Student: The target is the XkdN-like protein, possibly just one domain of it, and the binder is a nanobody directed at a site made of helices and loops.

Target sequence: MSNIIDKLMEKDLDTLKEASKKDLEITRLSEVFNEPFTVTVKEISYKRIADLRMLATEDGIADESQFLQFVVTDGIVSPDFGAKELLQKFQVPSKQALFTKLFKAGELELIAREVLALSGYGDKAIKKAINEVKN

Starting nanobody: EVQLVESGGGVVQPGGSLRLSCAASGFTVSSFSMLWYRQAAGIERELIASISSRGSIKYVDSVKGRFTISRDNSENTMYLQMNSLRAEDTGLYYCAALNTDPEQFTEYWGQGTLVTVSS

Here is the predicted structure of the unmutated complex.
């Protein structure tokens, strides 16, 4: 069996870090529309998450709510909530402002947590290796 | 109409200085968080400095002590004074403005100004 270095030599970085995406159904909105209401989310890069943390910190005090808002904004890739017609209909200046009108607070938090999990912050991203030592 | 226009980029030798300007129209710079980003070729854009609407200033470690962000509310303009420039500071520098009010979240971007640090 090839060692880990040989396996790494066989793959390019794009394949190893292929961007994760997933669809999330917002159950409340599915009931309103009588059809699945689905958003697609993607992972956010290490550097971008660091930038968002910096932006969500004021005088050394982190604002977790603001950070989660940033995560949702960067994480949702579909549908296009920034479409001019939607922003005009709801009288908001941006998709970020639209999200606070469209989603309940708990829904925003859950979406942000799913984006963070895709980005490697989930409980199952790393586990301790179990080594049985046989004497 | 909201516009952010960067200026002051150019070619400079290592150890030199440049002052970038970001002139804003369509909003008041004192009401927004004002941001500087840079992007080197082939690299993701990175936040390097910010000044909040309350005046709180933050820098990334790689520019602390060399760069100074400021704003002049009478000119509606943000500045980035860059001293002790290094080759790794080469890149396209963007200003941005961010309103973090949940009901009025808005992010505006300039077009960028190029800084080249070379011998």
């Amino acid at each position: 069996m090839s060692n880990i270095i040989d396996k790494l030599m066989e793959k390019d970085l794009d394949t190893l870090k292929e961007a994760s995406k997933k669809d999330l159904e917002i159950t409340r909105l599915s009931e309103v529309f009588n059809e699945p209401f689905t958003v697609t989310v993607k992972e956010i890069s290490y550097k971008r998450i660091a930038d968002l943390r910096m932006l969500a910190t004021e005088d050394g005090i982190a604002d977790e709510s603001q950070f989660l808002q940033f995560v949702v904004t960067d994480g949702i890739v579909s549908p296009d909530f920034g479409a001019k017609e939607l922003l005009q209909k709801f009288q908001v200046p941006s998709k970020q402002a639209l999200f606070t009108k469209l989603f309940k607070a708990g829904e925003l938090e859950l979406i942000a947590r799913e984006v963070l999990a895709l980005s490697g912050y989930g409980d199952k991203a790393i586990k301790k290796a179990i080594n049985e030592v046989k004497n | 109409e909201v516009q952010l226009v960067e200026s002051g980029g150019g070619v400079v030798q290592p150890g030199g200085s440049l002052r970038l300007s970001c002139a804003a129209s369509g909003f008041t710079v004192s009401s927004f968080s004002m941001l500087w980003y840079r992007q080197a070729a082939g690299i993701e854009r990175e936040l390097i400095a910010s000044i909040s609407s309350r005046g709180s200033i933050k820098y990334v470690d790689s520019v602390k002590g060399r760069f100074t962000i400021s704003r002049d509310n009478s000119e509606n303009t943000m500045y980035l004074q860059m001293n002790s420039l290094r080759a790794e500071d080469t890149g396209l520098y963007y200003c941005a403005a961010l309103n973090t009010d949940p009901e009025q979240f808005t992010e505006y971007w300039g077009q960028g100004t190029l800084v080249t640090v070379s011998s």

How do they meet?

Tutor: All structures and outcomes here are computed rather than measured, so real binding may differ. Numbering runs sequentially along each chain, not by an antibody scheme.

In the nanobody's framework, L47 and V60 rest on the target's helical M54, with L47 also reaching D51 and L55, while E46 forms a salt bridge with target K47. CDR1 touches target L55, CDR2 meets the loop carrying E58 and D59, and CDR3 lies against a patch that includes Q66, F70 and Q96. Each round edits the best design so far, the incumbent.

Student: Does L98I+Q104L give better affinity than the starting design has?

Tutor: No, predicted affinity is far poorer. In CDR3, L98 packs against target F70, while Q104 only grazes target P93 and A97. The variant cannot be placed reliably, so its contacts are unknown. Isoleucine branches closer to the backbone and may fit the aromatic ring less well, but either edit could be responsible.

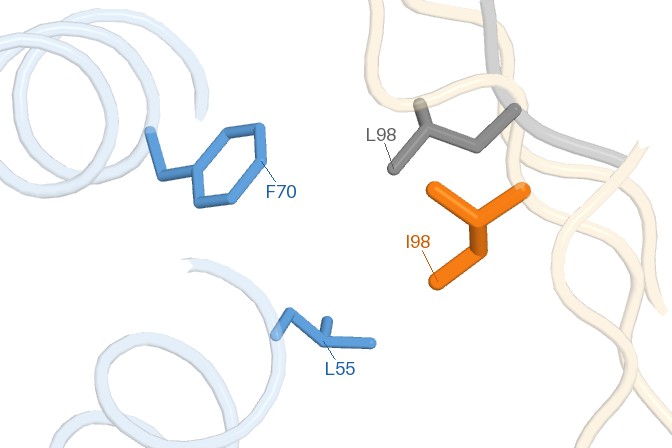
L98I is shown near target L55 and F70, with the old side chain gray, the new one orange and target residues blue. Each close-up shows one of several predicted models, with close polar atoms joined by dashes; the text follows the consensus of the predictions, so the two can differ.

Student: Can you tell me whether R54H+T100H damages the interface?

Tutor: No, binding is predicted to hold, and the incumbent stays. Binder R54 has a salt bridge with target E58, which H54 hardly reaches. Binder H100 keeps the threonine's hydrogen bond and packing with target Q66. Elsewhere, binder V60 loses its contact with target M54. The salt bridge seems dispensable, at least in this pairing.

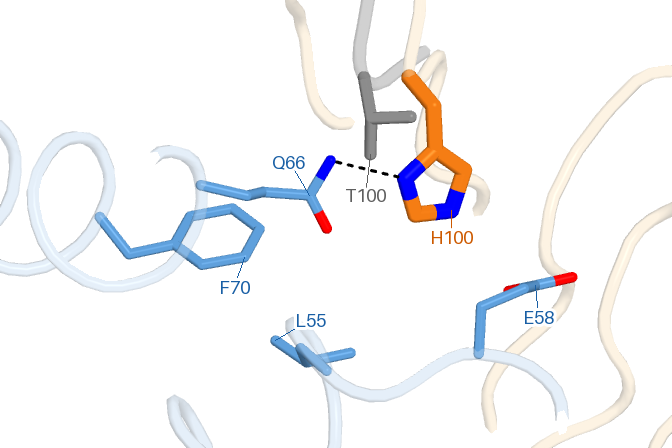
Binder edit T100H is shown with target L55, E58, Q66 and F70.

Student: Should R54Y+T106R be considered a gain-of-binding variant?

Tutor: No, it is predicted to lose a great deal of binding, and its position on the target becomes uncertain. Tyrosine removes the charge facing target E58, while arginine puts a long, charged chain where T106 skims target P93 and S94. Since the previous round tolerates losing the salt bridge, crowding at 106 is plausible, though the tyrosine's bulk could also matter.

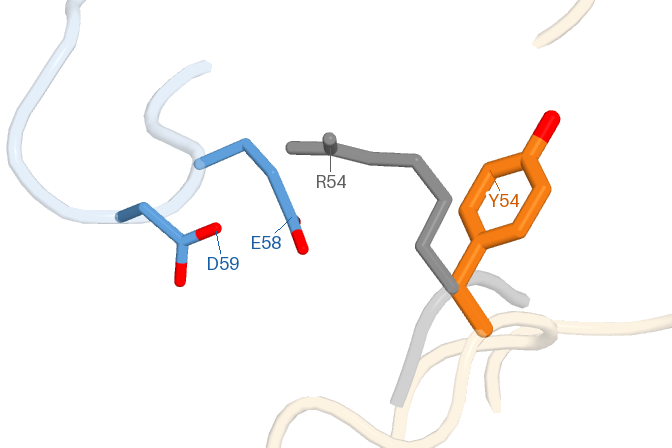
R54Y is shown beside target E58 and D59.

Student: Does L98M+E103D improve on the incumbent's affinity?

Tutor: No, computed affinity is much poorer, with no dependable bound arrangement. Methionine replaces the leucine on target F70 with a more flexible chain. Aspartate shortens binder E103, which only brushes target P93, A97 and T100. Disturbed packing on F70 is a reasonable guess, but the two edits are not separated.

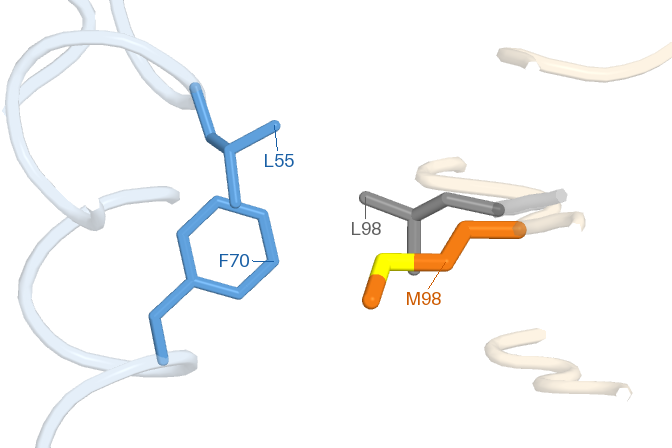
L98M is shown with target L55 and F70.

Student: Would S56W+L98Y damage the interface?

Tutor: Yes, binding is expected to suffer. Binder S56, in CDR2, hydrogen-bonds to target D59, and L98 sits against target F70. Both become large aromatics, which may not fit those spaces, although the variant's placement is too uncertain to show a clash.

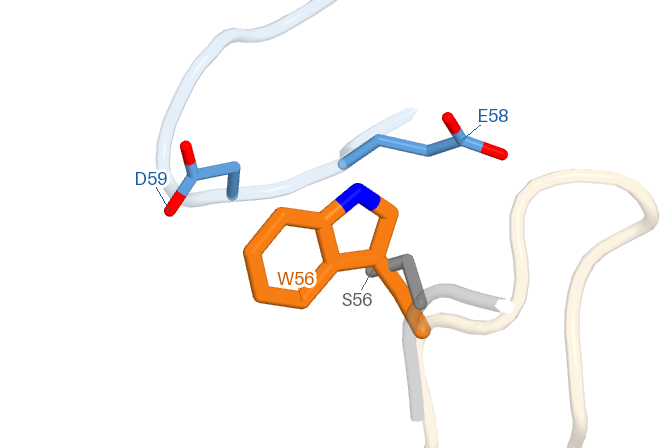
S56W is shown next to target E58 and D59.

Student: Does S50G+T106A count as a gain of binding?

Tutor: Yes, it gains predicted binding and becomes the incumbent. In CDR2, S50 scarcely touches target M54, and glycine makes no lasting contact. In CDR3, A106 packs against target P93, which threonine only skims. A small nonpolar side chain may settle more closely on the proline ring, though the glycine could contribute too.

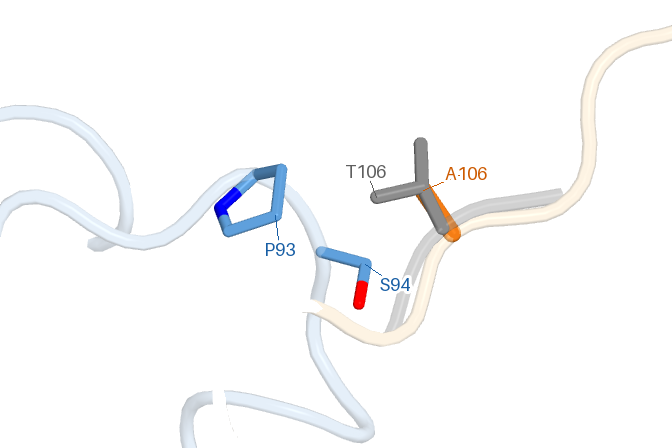
T106A is shown with target P93 and S94.

Student: Does E107D give better affinity than this new incumbent has?

Tutor: No, modelled affinity is far poorer. Binder E107, in CDR3, has only marginal contact with target R48, and the aspartate variant has no reliable placement. The charge is unchanged and the chain is one carbon shorter, so reach or loop shape may matter. The contacts alone don't explain so large a loss.

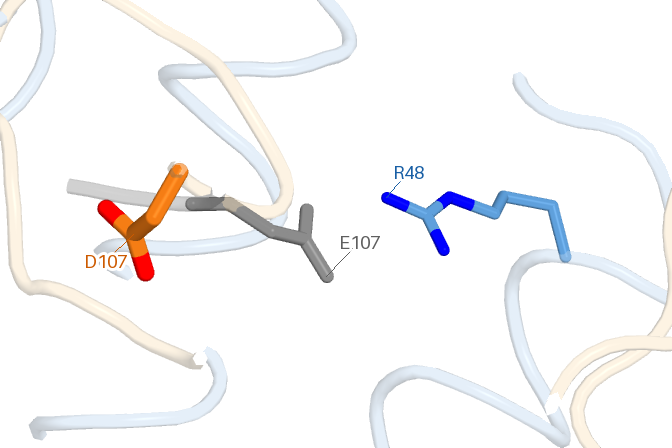
E107D is shown near target R48, with the variant laid onto the earlier design's pose.

Student: Can you say whether K58V+P102L harms the interface?

Tutor: Yes, predicted binding suffers badly, and no trustworthy complex emerges. Binder K58 lies against target M54 and hydrogen-bonds to the backbone of M54 and T57, bonds that valine's side chain cannot make. Binder P102 bonds through its backbone to target T100, and leucine may loosen that stretch of CDR3. Either change could account for the drop.

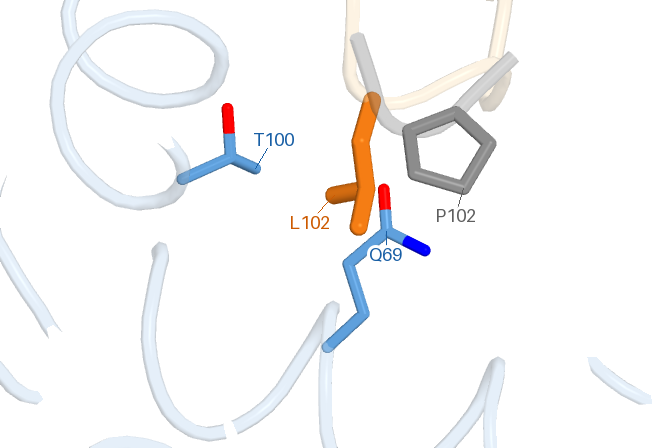
P102L is shown with target Q69 and T100.

Student: Is L35V+E107Y a gain-of-binding variant?

Tutor: No, it loses heavily in predicted binding, and its contacts cannot be assigned. Valine shortens the CDR1 side chain resting on target L55, perhaps leaving a gap. Tyrosine replaces the acid near target R48 with a bulky neutral ring. This fits a preference for glutamate at 107, without isolating it.

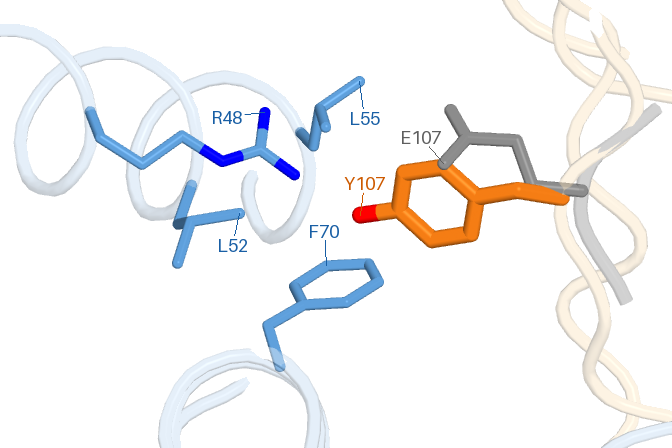
E107Y is shown among target R48, L52, L55 and F70.

Student: Does S56D raise affinity above the incumbent's?

Tutor: No, predicted affinity is about equal, so serine stays. Serine hydrogen-bonds to target D59, whereas aspartate bonds to that residue's backbone and packs against both E58 and D59. It also brings negative charge close to these two acids, so repulsion may cancel the added contact.

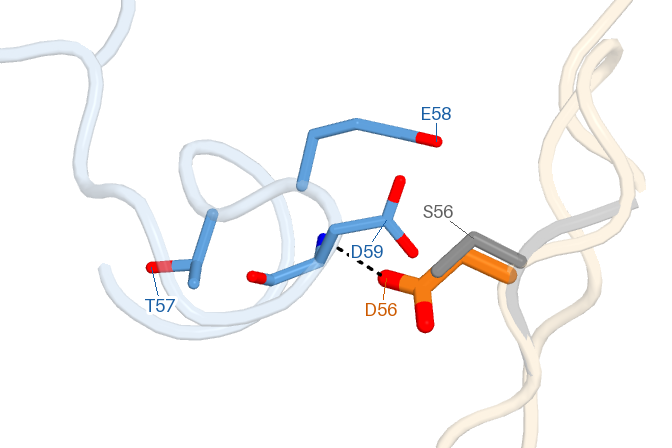
S56D is shown beside target T57, E58 and D59.

Student: Would F105M damage the interface?

Tutor: No, it is predicted to benefit binding, and it is carried forward. In the incumbent, F105 of CDR3 packs against target F70 and Q96, and its backbone hydrogen-bonds to target S94. Methionine keeps all of that and also reaches target Q69. A flexible hydrophobic chain probably follows this helical surface better than a rigid ring does.

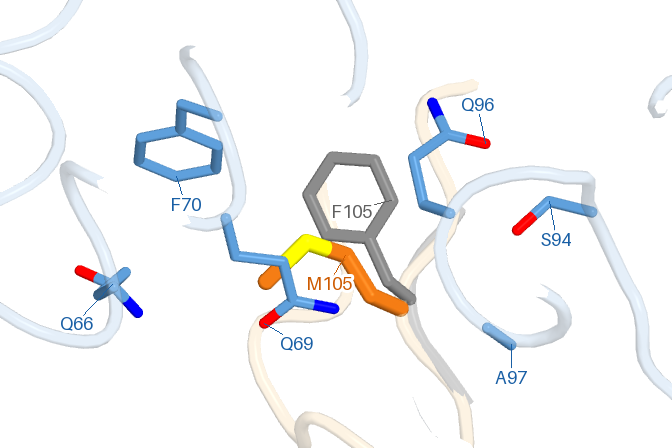
F105M is shown with target Q66, Q69, F70, S94, Q96 and A97.

Student: Should S33K+K58Q be considered a gain of binding?

Tutor: Yes, it gains computed binding, and both edits join the incumbent. In CDR1, S33 has no steady contact, but the longer lysine donates a hydrogen bond to the backbone of target L55. Binder Q58 retains the packing and backbone bond with target M54 while giving up the bond to target T57. The new CDR1 contact may outweigh that loss, but neither edit can take sole credit.

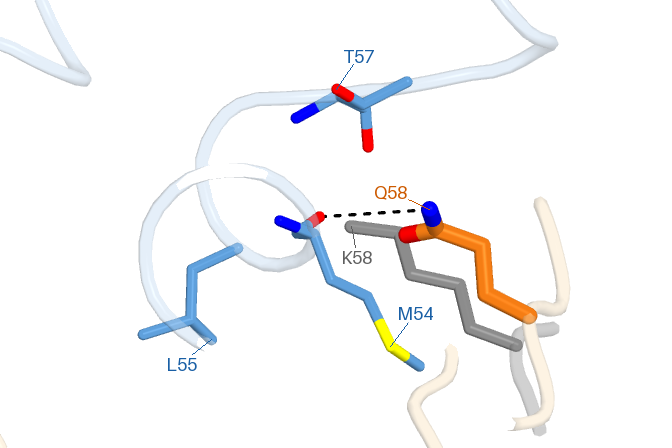
K58Q is shown with target M54, L55 and T57.

Student: Does M105Q+A106Y give better affinity than the incumbent has?

Tutor: No, expected affinity is far poorer. Binder Q105 keeps its contacts with target F70, Q96 and S94, and trades packing on Q69 for a hydrogen bond. Binder Y106 covers target S94 as well as P93. These contacts don't explain the loss. Burying a polar amide beside F70 may be costly, or tyrosine may be too large at 106.

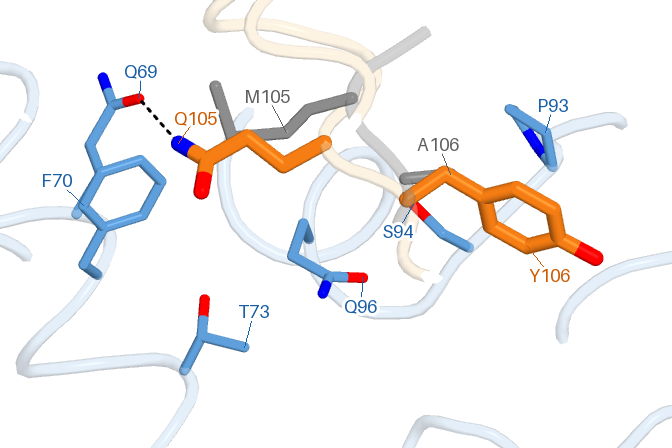
M105Q+A106Y is shown with target Q69, F70, T73, P93, S94 and Q96.

Student: Can you tell me whether K33R+Q104L hurts the interface?

Tutor: No, modelled binding holds, and the incumbent is unchanged. Binder R33 exchanges lysine's bond to the target L55 backbone for a salt bridge with target E58. Binder L104 rests on target P93, which glutamine only grazes. Q104L being tolerated here points toward L98I as the trouble in the first round, though the backgrounds differ.

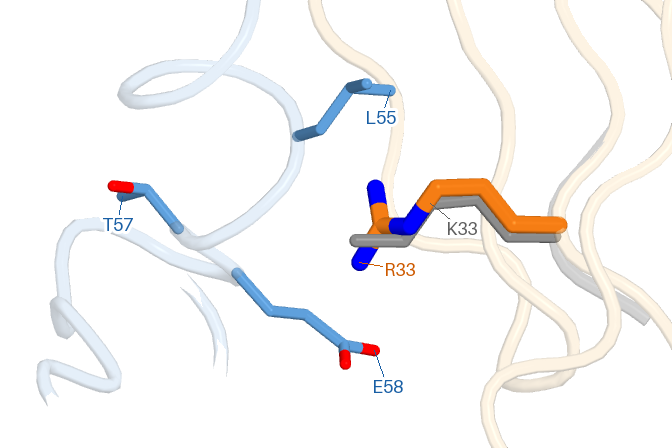
K33R is shown near target L55, T57 and E58.

Student: Does L35K+M105N qualify as a gain-of-binding variant?

Tutor: No, predicted binding falls steeply. Binder K35 still lies on target L55, but brings a charge to a hydrophobic contact. Binder N105 keeps target S94 and Q96 and adds packing and a backbone-to-backbone bond with A97, yet loses Q69 and F70. Both edits replace nonpolar side chains with polar ones, which plausibly costs more than the added bond returns.

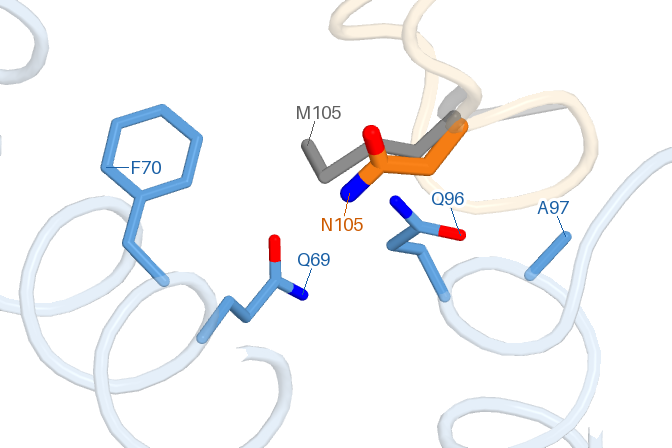
M105N is shown with target Q69, F70, Q96 and A97.

Student: Does Q104N improve affinity over the incumbent?

Tutor: No, computed affinity is about equal, and glutamine stays. Both amides make only glancing contact with target P93 and A97, so shortening this side chain probably has little to disturb.

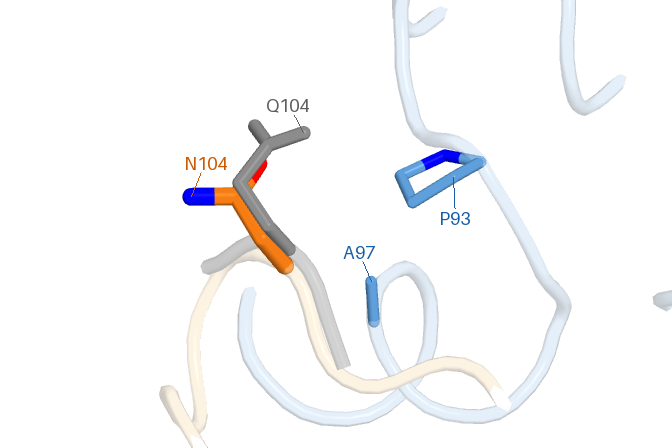
Q104N is shown beside target P93 and A97.

Student: Which design is best overall?

Tutor: It is the one carrying S33K+S50G+K58Q+F105M+T106A. Its predicted binding is far better than the starting design's, and its interface is modelled with confidence.

Final nanobody: EVQLVESGGGVVQPGGSLRLSCAASGFTVSSFKMLWYRQAAGIERELIAGISSRGSIQYVDSVKGRFTISRDNSENTMYLQMNSLRAEDTGLYYCAALNTDPEQMAEYWGQGTLVTVSS

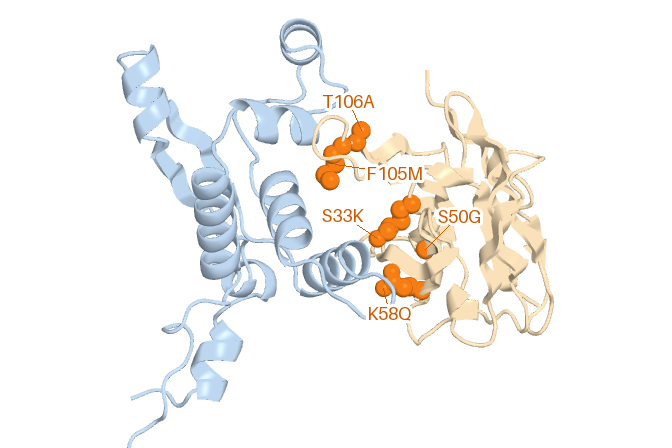
The whole final complex is shown with the target pale blue, the binder pale orange and side chains that differ from the start as orange spheres.

Student: What does this target want from a binder?

Tutor: The predictions favor hydrophobic cover for its helical M54, L55 and F70, supplied by binder L35, L47, V60, L98 and M105. Methionine over phenylalanine at 105 is the one gain traced to a single edit. A small alanine at 106, against target P93, is favored together with glycine at 50.

Around that core, they favor polar side chains. Binder K33 and Q58 donate hydrogen bonds to the target backbone at L55 and M54. Binder E44 and E46 meet target S45 and K47, while binder S52, R54 and S56 engage the acidic loop at E58 and D59. Glutamate at 107 is worth keeping despite its faint contact, whereas binder positions 54, 56, 100 and 104 tolerate some changes without gain.

The predictions argue against shortening E107. With less certainty, because those edits come in pairs, they also discourage replacing L98, shrinking or charging L35, putting a polar residue at 105 or a bulky one at 106, and combining valine at 58 with leucine at 102.